Researcher: The target is bacterial uL22, a protein of the large ribosomal subunit, and the binder is an antibody Fv.

Target sequence: MHAEARLRFYKGSAQKVRLVADTVRGHGIPRALSVLKLTHRRCAHDLEKLVRSAVANLEQKSPGIDAGKLVLKSIWVDQGPSLKRFRAASMGRVFPRLHKYCHVTVQVAEREE

Starting design: VH: QVQLVESGGGVVQPGRSLRLSCAASGFFFGFYYMHWVRQTTGKGLEWVAIISYDGSNKYYADSVKGRLTISRDNSKNTLYLQMNSLRVEDTALYYCARTLFGNPRYGRALYIWGQGTMVTVSS VL: DIQMTQSPSTLSASVGDRVTITCRASQSISDDLAWYQQKPGKAPNLLIYKASSLFSGVPSRFSGSGSGTEFTLTISSLQPDDFATYYCQQDYDGFTFGQGTRVEIK

The predicted pose of the binder on its target:
């Protein structure tokens, strides 16, 4: 039994998000969520929400399943579009900025014996 | 084995305080919203309070707002109910309960219940 | 608060009877309704969630129906184990239980 959740058009670079994703791939769900909660990066909070969403999707398929016995089977980050945006500037100057987006997919499954 | 065990009930005079505890085991406590529900022979089941999985959001029945406070300590797998300014009408058997789903968007039906702890408020 | 009204308050029935319990909400709650069974000295047990979804391990003689403001719990053929008190509960806005329906042996 497995389920997934996907976060599309996340505002953040795929490379930076992969660094956090790599710290939790393959772990049990309680440990993965604990690691994400303690990680001092903005994307860690968003990945925590995504993992919880994937678990919830599995719970809907199999009501009463124990989230504590699930594993984060897969997490991967696809590169999305990059958009040029201009930041409002102090003193009349405009500074171009590149806004990067990515897509994150999480799959959770029951622990295999 | 999945289990919730309440404690801390007793007999107290009106205006006094009690703190109820609910010890959880056998499931990932920090994943679920938790509830307090109380029961009397006259009113049946009455919802008291809910707390989010991380303790960041708390909601109360109007009858207990300002007097009862729900909290949790996920490191100890324990849910609490601080009961202040107790009234005779707070006399009830108090249950803690866990939701069926971790995400409240799929419904908040109550799956796992403890045995209850009795609170009696009388002069 | 959303008011939940159960009827009847008490119901006398015999083994084998078809039993129907009604729960009415003071406003639409979509399908955000659960049914519980409670026996004396025990905590409530979940029977049905989302108005009509039978929880795992609950006998198939139990069924739920309805949406919006009117809901029913039906026991198709009452068994000795089914003499208990039944509660509905909404979770659409806040949390409210019905008053309960006691099913007694006739």
């Amino acid at each position: 039994m497995h389920a997934e959740a996907r976060l599309r058009f996340y505002k953040g670079s795929a490379q930076k998000v992969r660094l956090v994703a790599d710290t939790v791939r393959g772990h049990g769900i309680p440990r993965a969520l604990s690691v994400l909660k303690l990680t001092h990066r903005r994307c860690a909070h968003d990945l925590e929400k995504l993992v919880r969403s994937a678990v919830a999707n599995l719970e809907q398929k199999s009501p009463g399943i124990d989230a504590g016995k699930l594993v984060l089977k897969s997490i991967w980050v696809d590169q999305g579009p990059s958009l040029k945006r201009f930041r409002a500037a102090s003193m009349g100057r405009v500074f171009p900025r590149l806004h990067k987006y990515c897509h994150v997919t999480v799959q959770v499954a029951e622990r295999e014996e | 084995q999945v289990q919730l065990v309440e404690s801390g009930g007793g007999v107290v005079q009106p205006g006094r305080s009690l703190r109820l505890s609910c010890a959880a085991s056998g499931f990932f406590f920090g994943f679920y919203y938790m509830h307090w529900v109380r029961q009397t022979t006259g009113k049946g089941l009455e919802w008291v309070a809910i707390i989010s999985y991380d303790g960041s959001n708390k909601y109360y029945a109007d009858s207990v707002k300002g007097r009862l406070t729900i909290s949790r300590d996920n490191s100890k797998n324990t849910l609490y109910l601080q009961m202040n300014s107790l009234r005779v009408e707070d006399t009830a058997l108090y249950y803690c309960a866990r939701t069926l789903f971790g995400n409240p968007r799929y419904g908040r039906a109550l799956y796992i219940w403890g045995q209850g702890t009795m609170v009696t408020v009388s002069s | 608060d959303i008011q939940m009204t159960q009827s009847p308050s008490t119901l006398s029935a015999s083994v084998g009877d078809r039993v129907t319990i009604t729960c009415r909400a003071s406003q639409s709650i979509s399908d955000d309704l659960a049914w519980y069974q409670q026996k004396p000295g025990k905590a409530p047990n979940l029977l049905i969630y989302k108005a009509s979804s039978l929880f795992s391990g609950v006998p198939s003689r139990f069924s739920g129906s309805g949406s919006g403001t009117e809901f029913t719990l039906t026991i198709s053929s009452l068994q000795p184990d089914d003499f208990a008190t039944y509660y509905c509960q909404q979770d659409y806005d806040g949390f409210t239980f019905g008053q309960g329906t006691r099913v007694e042996i006739k």

Where is the site?

Modeller: It spans the target's helical surface around Pro30, Leu33 and Arg52 to Gln60, plus a loop from Pro63 to Gly68. Binder residues are labelled heavy or light and numbered sequentially along each chain, not by an antibody scheme. The structures, and whether a mutation strengthens, weakens or preserves binding, are computed rather than measured.

Researcher: What does heavy F28N do in the first round?

Modeller: It gives a far poorer predicted binder. Heavy Phe28, in CDR-H1, rests against target Pro30, Leu33, Ala67 and Gly68. With asparagine, the antibody cannot be placed reliably, probably because a small polar amide cannot cover that nonpolar patch.

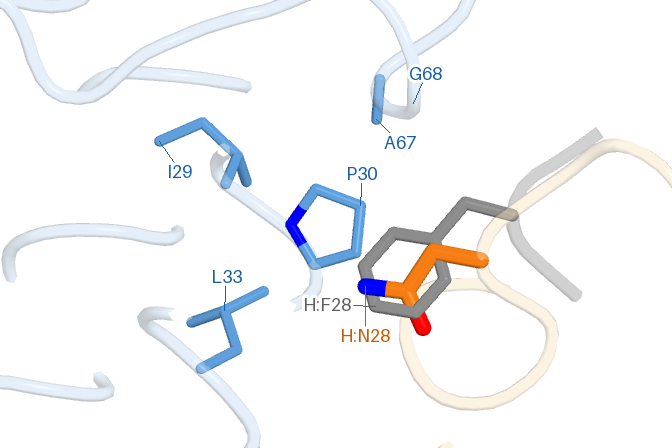
Heavy F28N, with the old side chain gray, the new one orange, and target Ile29, Pro30, Leu33, Ala67 and Gly68 blue. Each close-up shows one of several predicted models, with close polar atoms joined by dashes; the text follows the consensus of the predictions, so the two can differ.

Researcher: And heavy F101Y, in CDR-H3?

Modeller: It is predicted to be tolerated, with about the same standing. Either ring lies against target Glu59 and Pro63, so the hydroxyl seems to add little. The starting design remains the current lead.

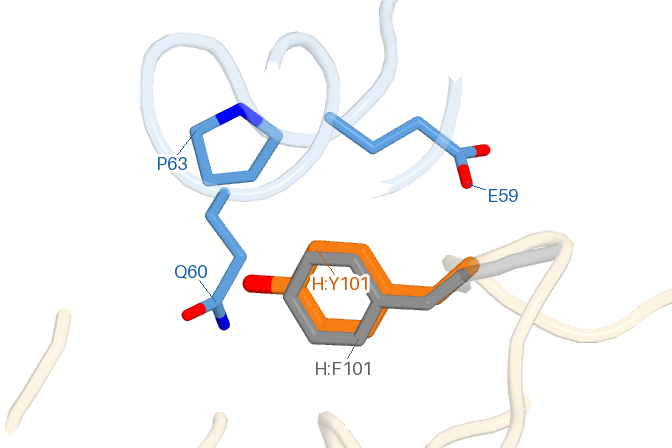
Heavy F101Y beside target Glu59, Gln60 and Pro63.

Researcher: What about heavy Y53L/D54Y/L100S/Y106H?

Modeller: The set is predicted to be severely damaging. In the current lead, heavy Tyr53 meets target Arg52, heavy Asp54 grazes target Lys37, heavy Leu100 meets target Pro63, and heavy Tyr106 covers target Ala56 and Gln60. The variant has no dependable pose, and no single mutation can be blamed.

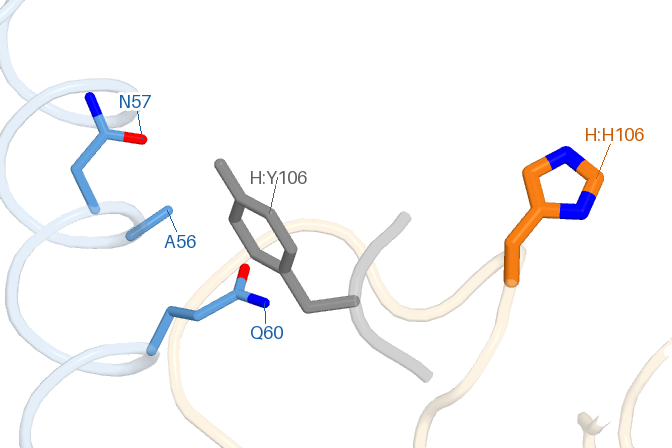
Heavy Y106H overlaid on the earlier pose, with target Ala56, Asn57 and Gln60.

Researcher: How does heavy G102R fare?

Modeller: It is predicted to destabilize the complex greatly. The backbone of heavy Gly102 hydrogen-bonds to target Glu59, whereas arginine leaves the binding mode uncertain. This close approach of CDR-H3 may leave no room for a long side chain.

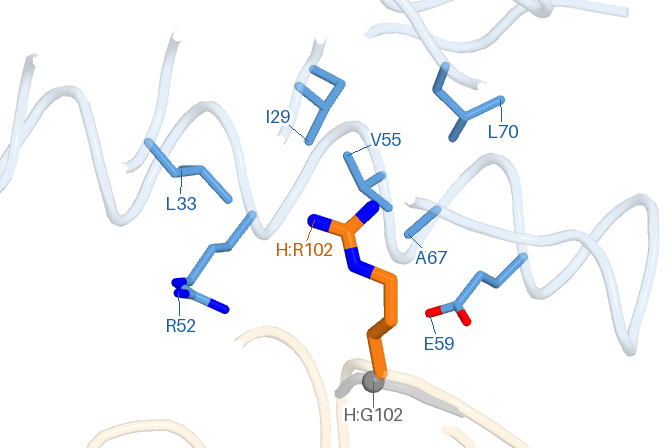
Heavy G102R overlaid on the earlier pose, among target residues including Leu33, Val55 and Glu59.

Researcher: And heavy G26L, in CDR-H1?

Modeller: This is a better predicted binder and becomes the current lead. Glycine and leucine both only graze target Asp66, so the contacts do not explain the gain.

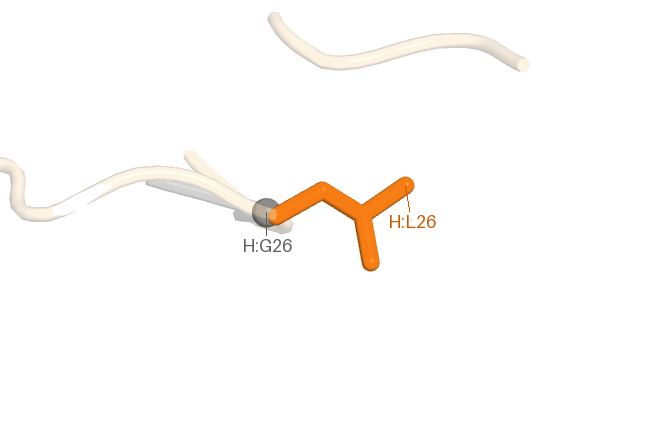
Heavy G26L, with no target residue near enough to draw.

Researcher: What comes of heavy S56N/F101I/Y111F with light Y49F?

Modeller: The combination is predicted to be advantageous, and all four carry forward. Heavy Ile101 keeps the contact with target Glu59 but gives up Pro63. Heavy Phe111 settles against target Gly64, which the tyrosine only brushed.

Light Phe49, in the framework, meets target Pro63 as before, and heavy position 56 has no steady contact either way. Heavy Tyr106 loses a hydrogen bond to target Asn57. Closer packing at Gly64 may help, but this round cannot apportion credit.

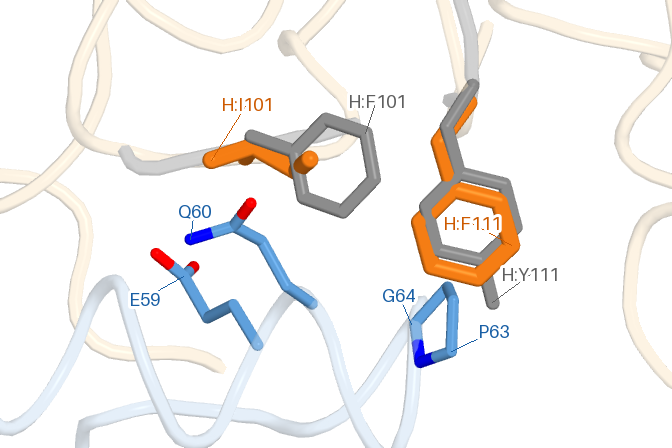
Heavy F101I/Y111F with target Glu59, Gln60, Pro63 and Gly64.

Researcher: What about light F55Q, in CDR-L2?

Modeller: It is far inferior by the score. Light Phe55 lies against target Pro63, and glutamine yields no trustworthy arrangement of the complex. The proline ring presumably prefers a nonpolar partner.

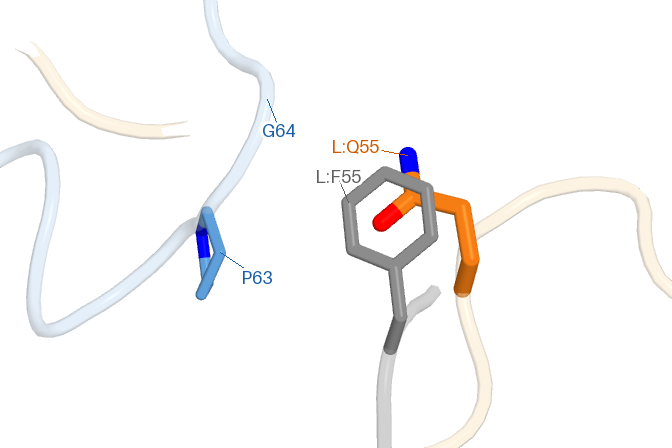
Light F55Q beside target Pro63 and Gly64.

Researcher: And heavy Y53D, in CDR-H2?

Modeller: That makes a poorer predicted binder. Aspartate forms a salt bridge with target Arg52, replacing the tyrosine's packing against it. Pairing charges means stripping away some of their water, so the bridge may be worth less than the ring's broad contact.

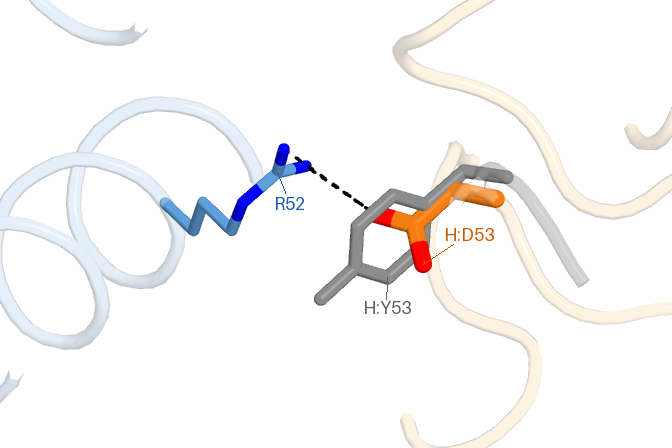
Heavy Y53D beside target Arg52.

Researcher: How about heavy Y32W/Y53H/I101A with light F55I?

Modeller: Together they are predicted to be very damaging. In the current lead, heavy Tyr32 hydrogen-bonds to the backbone of target Ile65 and Ala67, while heavy Tyr53, heavy Ile101 and light Phe55 meet target Arg52, Glu59 and Pro63, respectively. The variant's placement is too uncertain to read contacts from, and the four effects cannot be separated.

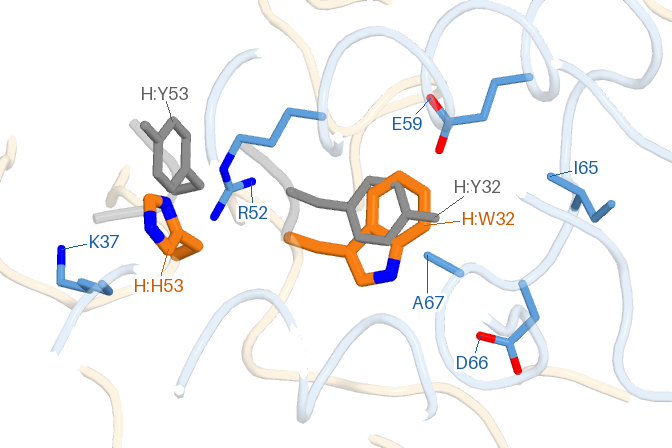
Heavy Y32W/Y53H with target residues including Arg52, Glu59, Ile65 and Ala67.

Researcher: What does heavy N103Q do in CDR-H3?

Modeller: It is predicted to stabilize the complex and joins the current lead. Asparagine only skims target Ala56 and Glu59, but glutamine packs against Arg52 and Ala56, plausibly because its extra methylene reaches the helix. Elsewhere, heavy Tyr32 gains packing with target Ala67, and light Ser56 gains a hydrogen bond to the backbone of target Pro63.

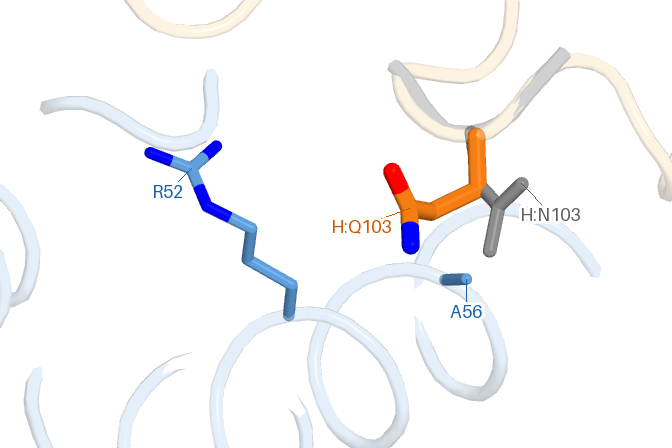
Heavy N103Q beside target Arg52 and Ala56.

Researcher: And heavy Y106S, in the same loop?

Modeller: By the score, it is inferior. Tyrosine covers target Ala56 and Gln60, while serine, apparently too short, makes no lasting contact. Heavy Tyr32 also loses its hydrogen bond to target Glu59 and its packing with Ala67, and heavy Gln103 leaves target Arg52. New contacts with Glu59, from heavy Leu100 and the backbone of heavy Ile101, seem not to compensate.

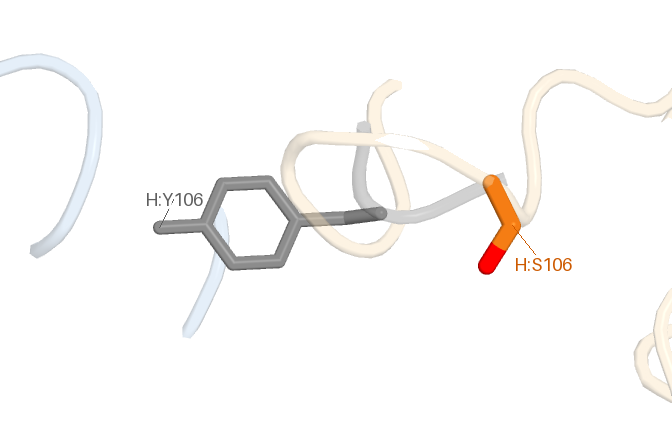
Heavy Y106S, with the old binder overlaid on the new pose and no target residue near enough to draw.

Researcher: What happens with light F55M?

Modeller: The variant is superior by the score and becomes the current lead. Phenylalanine by now touches target Pro63 and Gly64, while methionine touches only Pro63. Unlike glutamine, it keeps the position nonpolar. Its flexibility may improve the fit, though the contacts alone do not account for the gain.

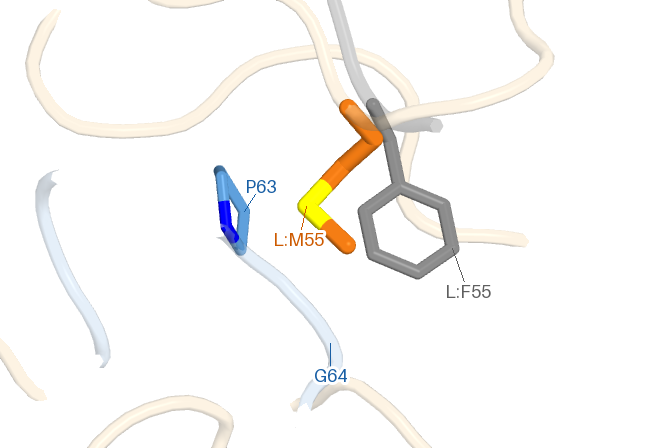
Light F55M beside target Pro63 and Gly64.

Researcher: And heavy I101F, restoring the starting residue?

Modeller: The reversal is predicted to destabilize the complex. Isoleucine now lies along target Ala56, Glu59 and Gln60, whereas phenylalanine meets Glu59 and Pro63. Heavy Tyr32 loses its hydrogen bond to target Glu59 and its packing with Ala67, and heavy Gln103 trades packing against target Arg52 for a hydrogen bond to that residue's backbone. In this background, the smaller, branched side chain seems to suit the helix better.

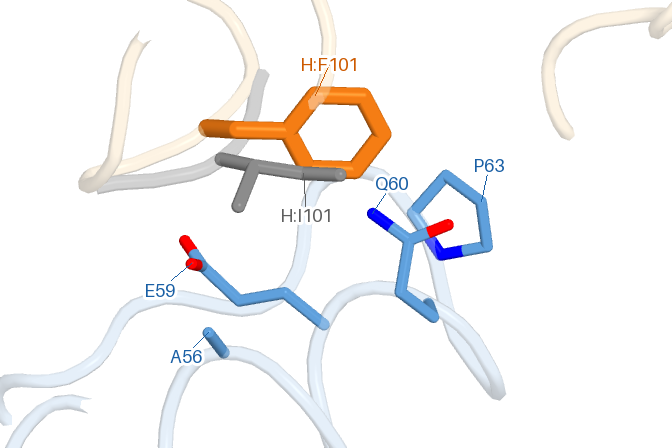
Heavy I101F with target Ala56, Glu59, Gln60 and Pro63.

Researcher: What about heavy F28L/F31W/Y32M/G102A?

Modeller: It is a much poorer predicted binder, with no reliable pose. In the current lead, heavy Phe28 and Phe31 together cover target Pro30, Leu33, Val55, Ala67 and Gly68, and heavy Tyr32 and Gly102 both hydrogen-bond to target Glu59. Reshaped packing, the missing hydroxyl or crowding by alanine could each contribute.

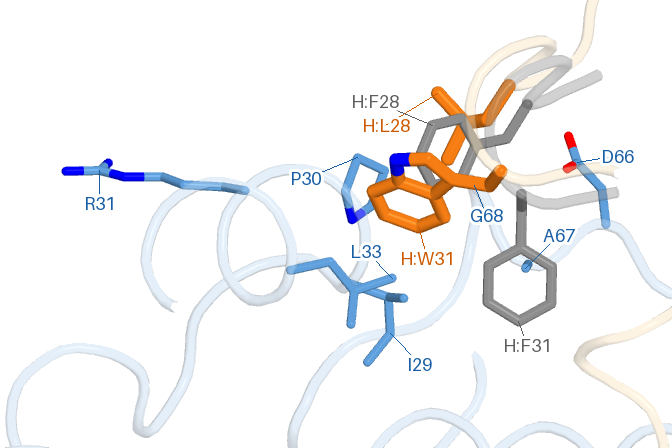
Heavy F28L/F31W overlaid on the earlier pose, with target residues including Pro30, Leu33, Ala67 and Gly68.

Researcher: Which design comes out best overall?

Modeller: The one with heavy G26L/S56N/F101I/N103Q/Y111F and light Y49F/F55M. It is a far better predicted binder than the start, and its interface is modelled with confidence.

Final design: VH: QVQLVESGGGVVQPGRSLRLSCAASLFFFGFYYMHWVRQTTGKGLEWVAIISYDGNNKYYADSVKGRLTISRDNSKNTLYLQMNSLRVEDTALYYCARTLIGQPRYGRALFIWGQGTMVTVSS VL: DIQMTQSPSTLSASVGDRVTITCRASQSISDDLAWYQQKPGKAPNLLIFKASSLMSGVPSRFSGSGSGTEFTLTISSLQPDDFATYYCQQDYDGFTFGQGTRVEIK

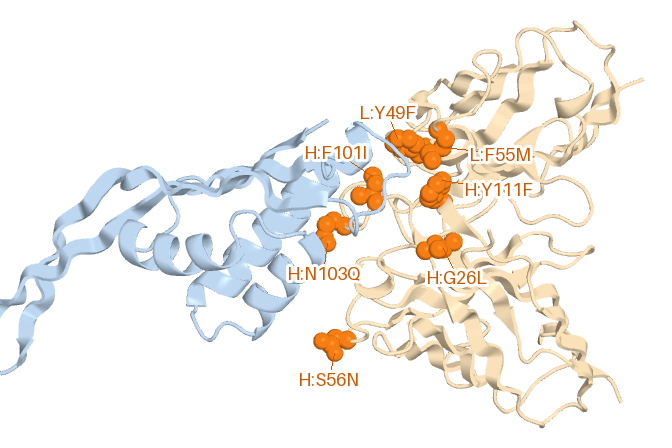
The final complex, with the target pale blue, the binder pale orange and side chains that differ from the start as orange spheres.

Researcher: So what does this target want from a binder?

Modeller: The predictions favor heavy Phe28 and Phe31 over the target's nonpolar patch around Leu33 and Ala67, with heavy Tyr32 hydrogen-bonding to target Glu59 and the loop backbone. Along the target helix from Arg52 to Gln60, they favor tyrosines at heavy 53 and 106, branched heavy Ile101, the reach of heavy Gln103, and tiny heavy Gly102 with its backbone bond to Glu59. Around target Pro63 and Gly64, the preferred design sets nonpolar side chains: heavy Leu100 and Phe111, and light Phe49 and Met55.

They disfavor polar amides at heavy 28 or light 55, a bulky residue like arginine at heavy 102, shrinking heavy Tyr106 to serine, and exchanging the ring of heavy Tyr53 for an aspartate salt bridge.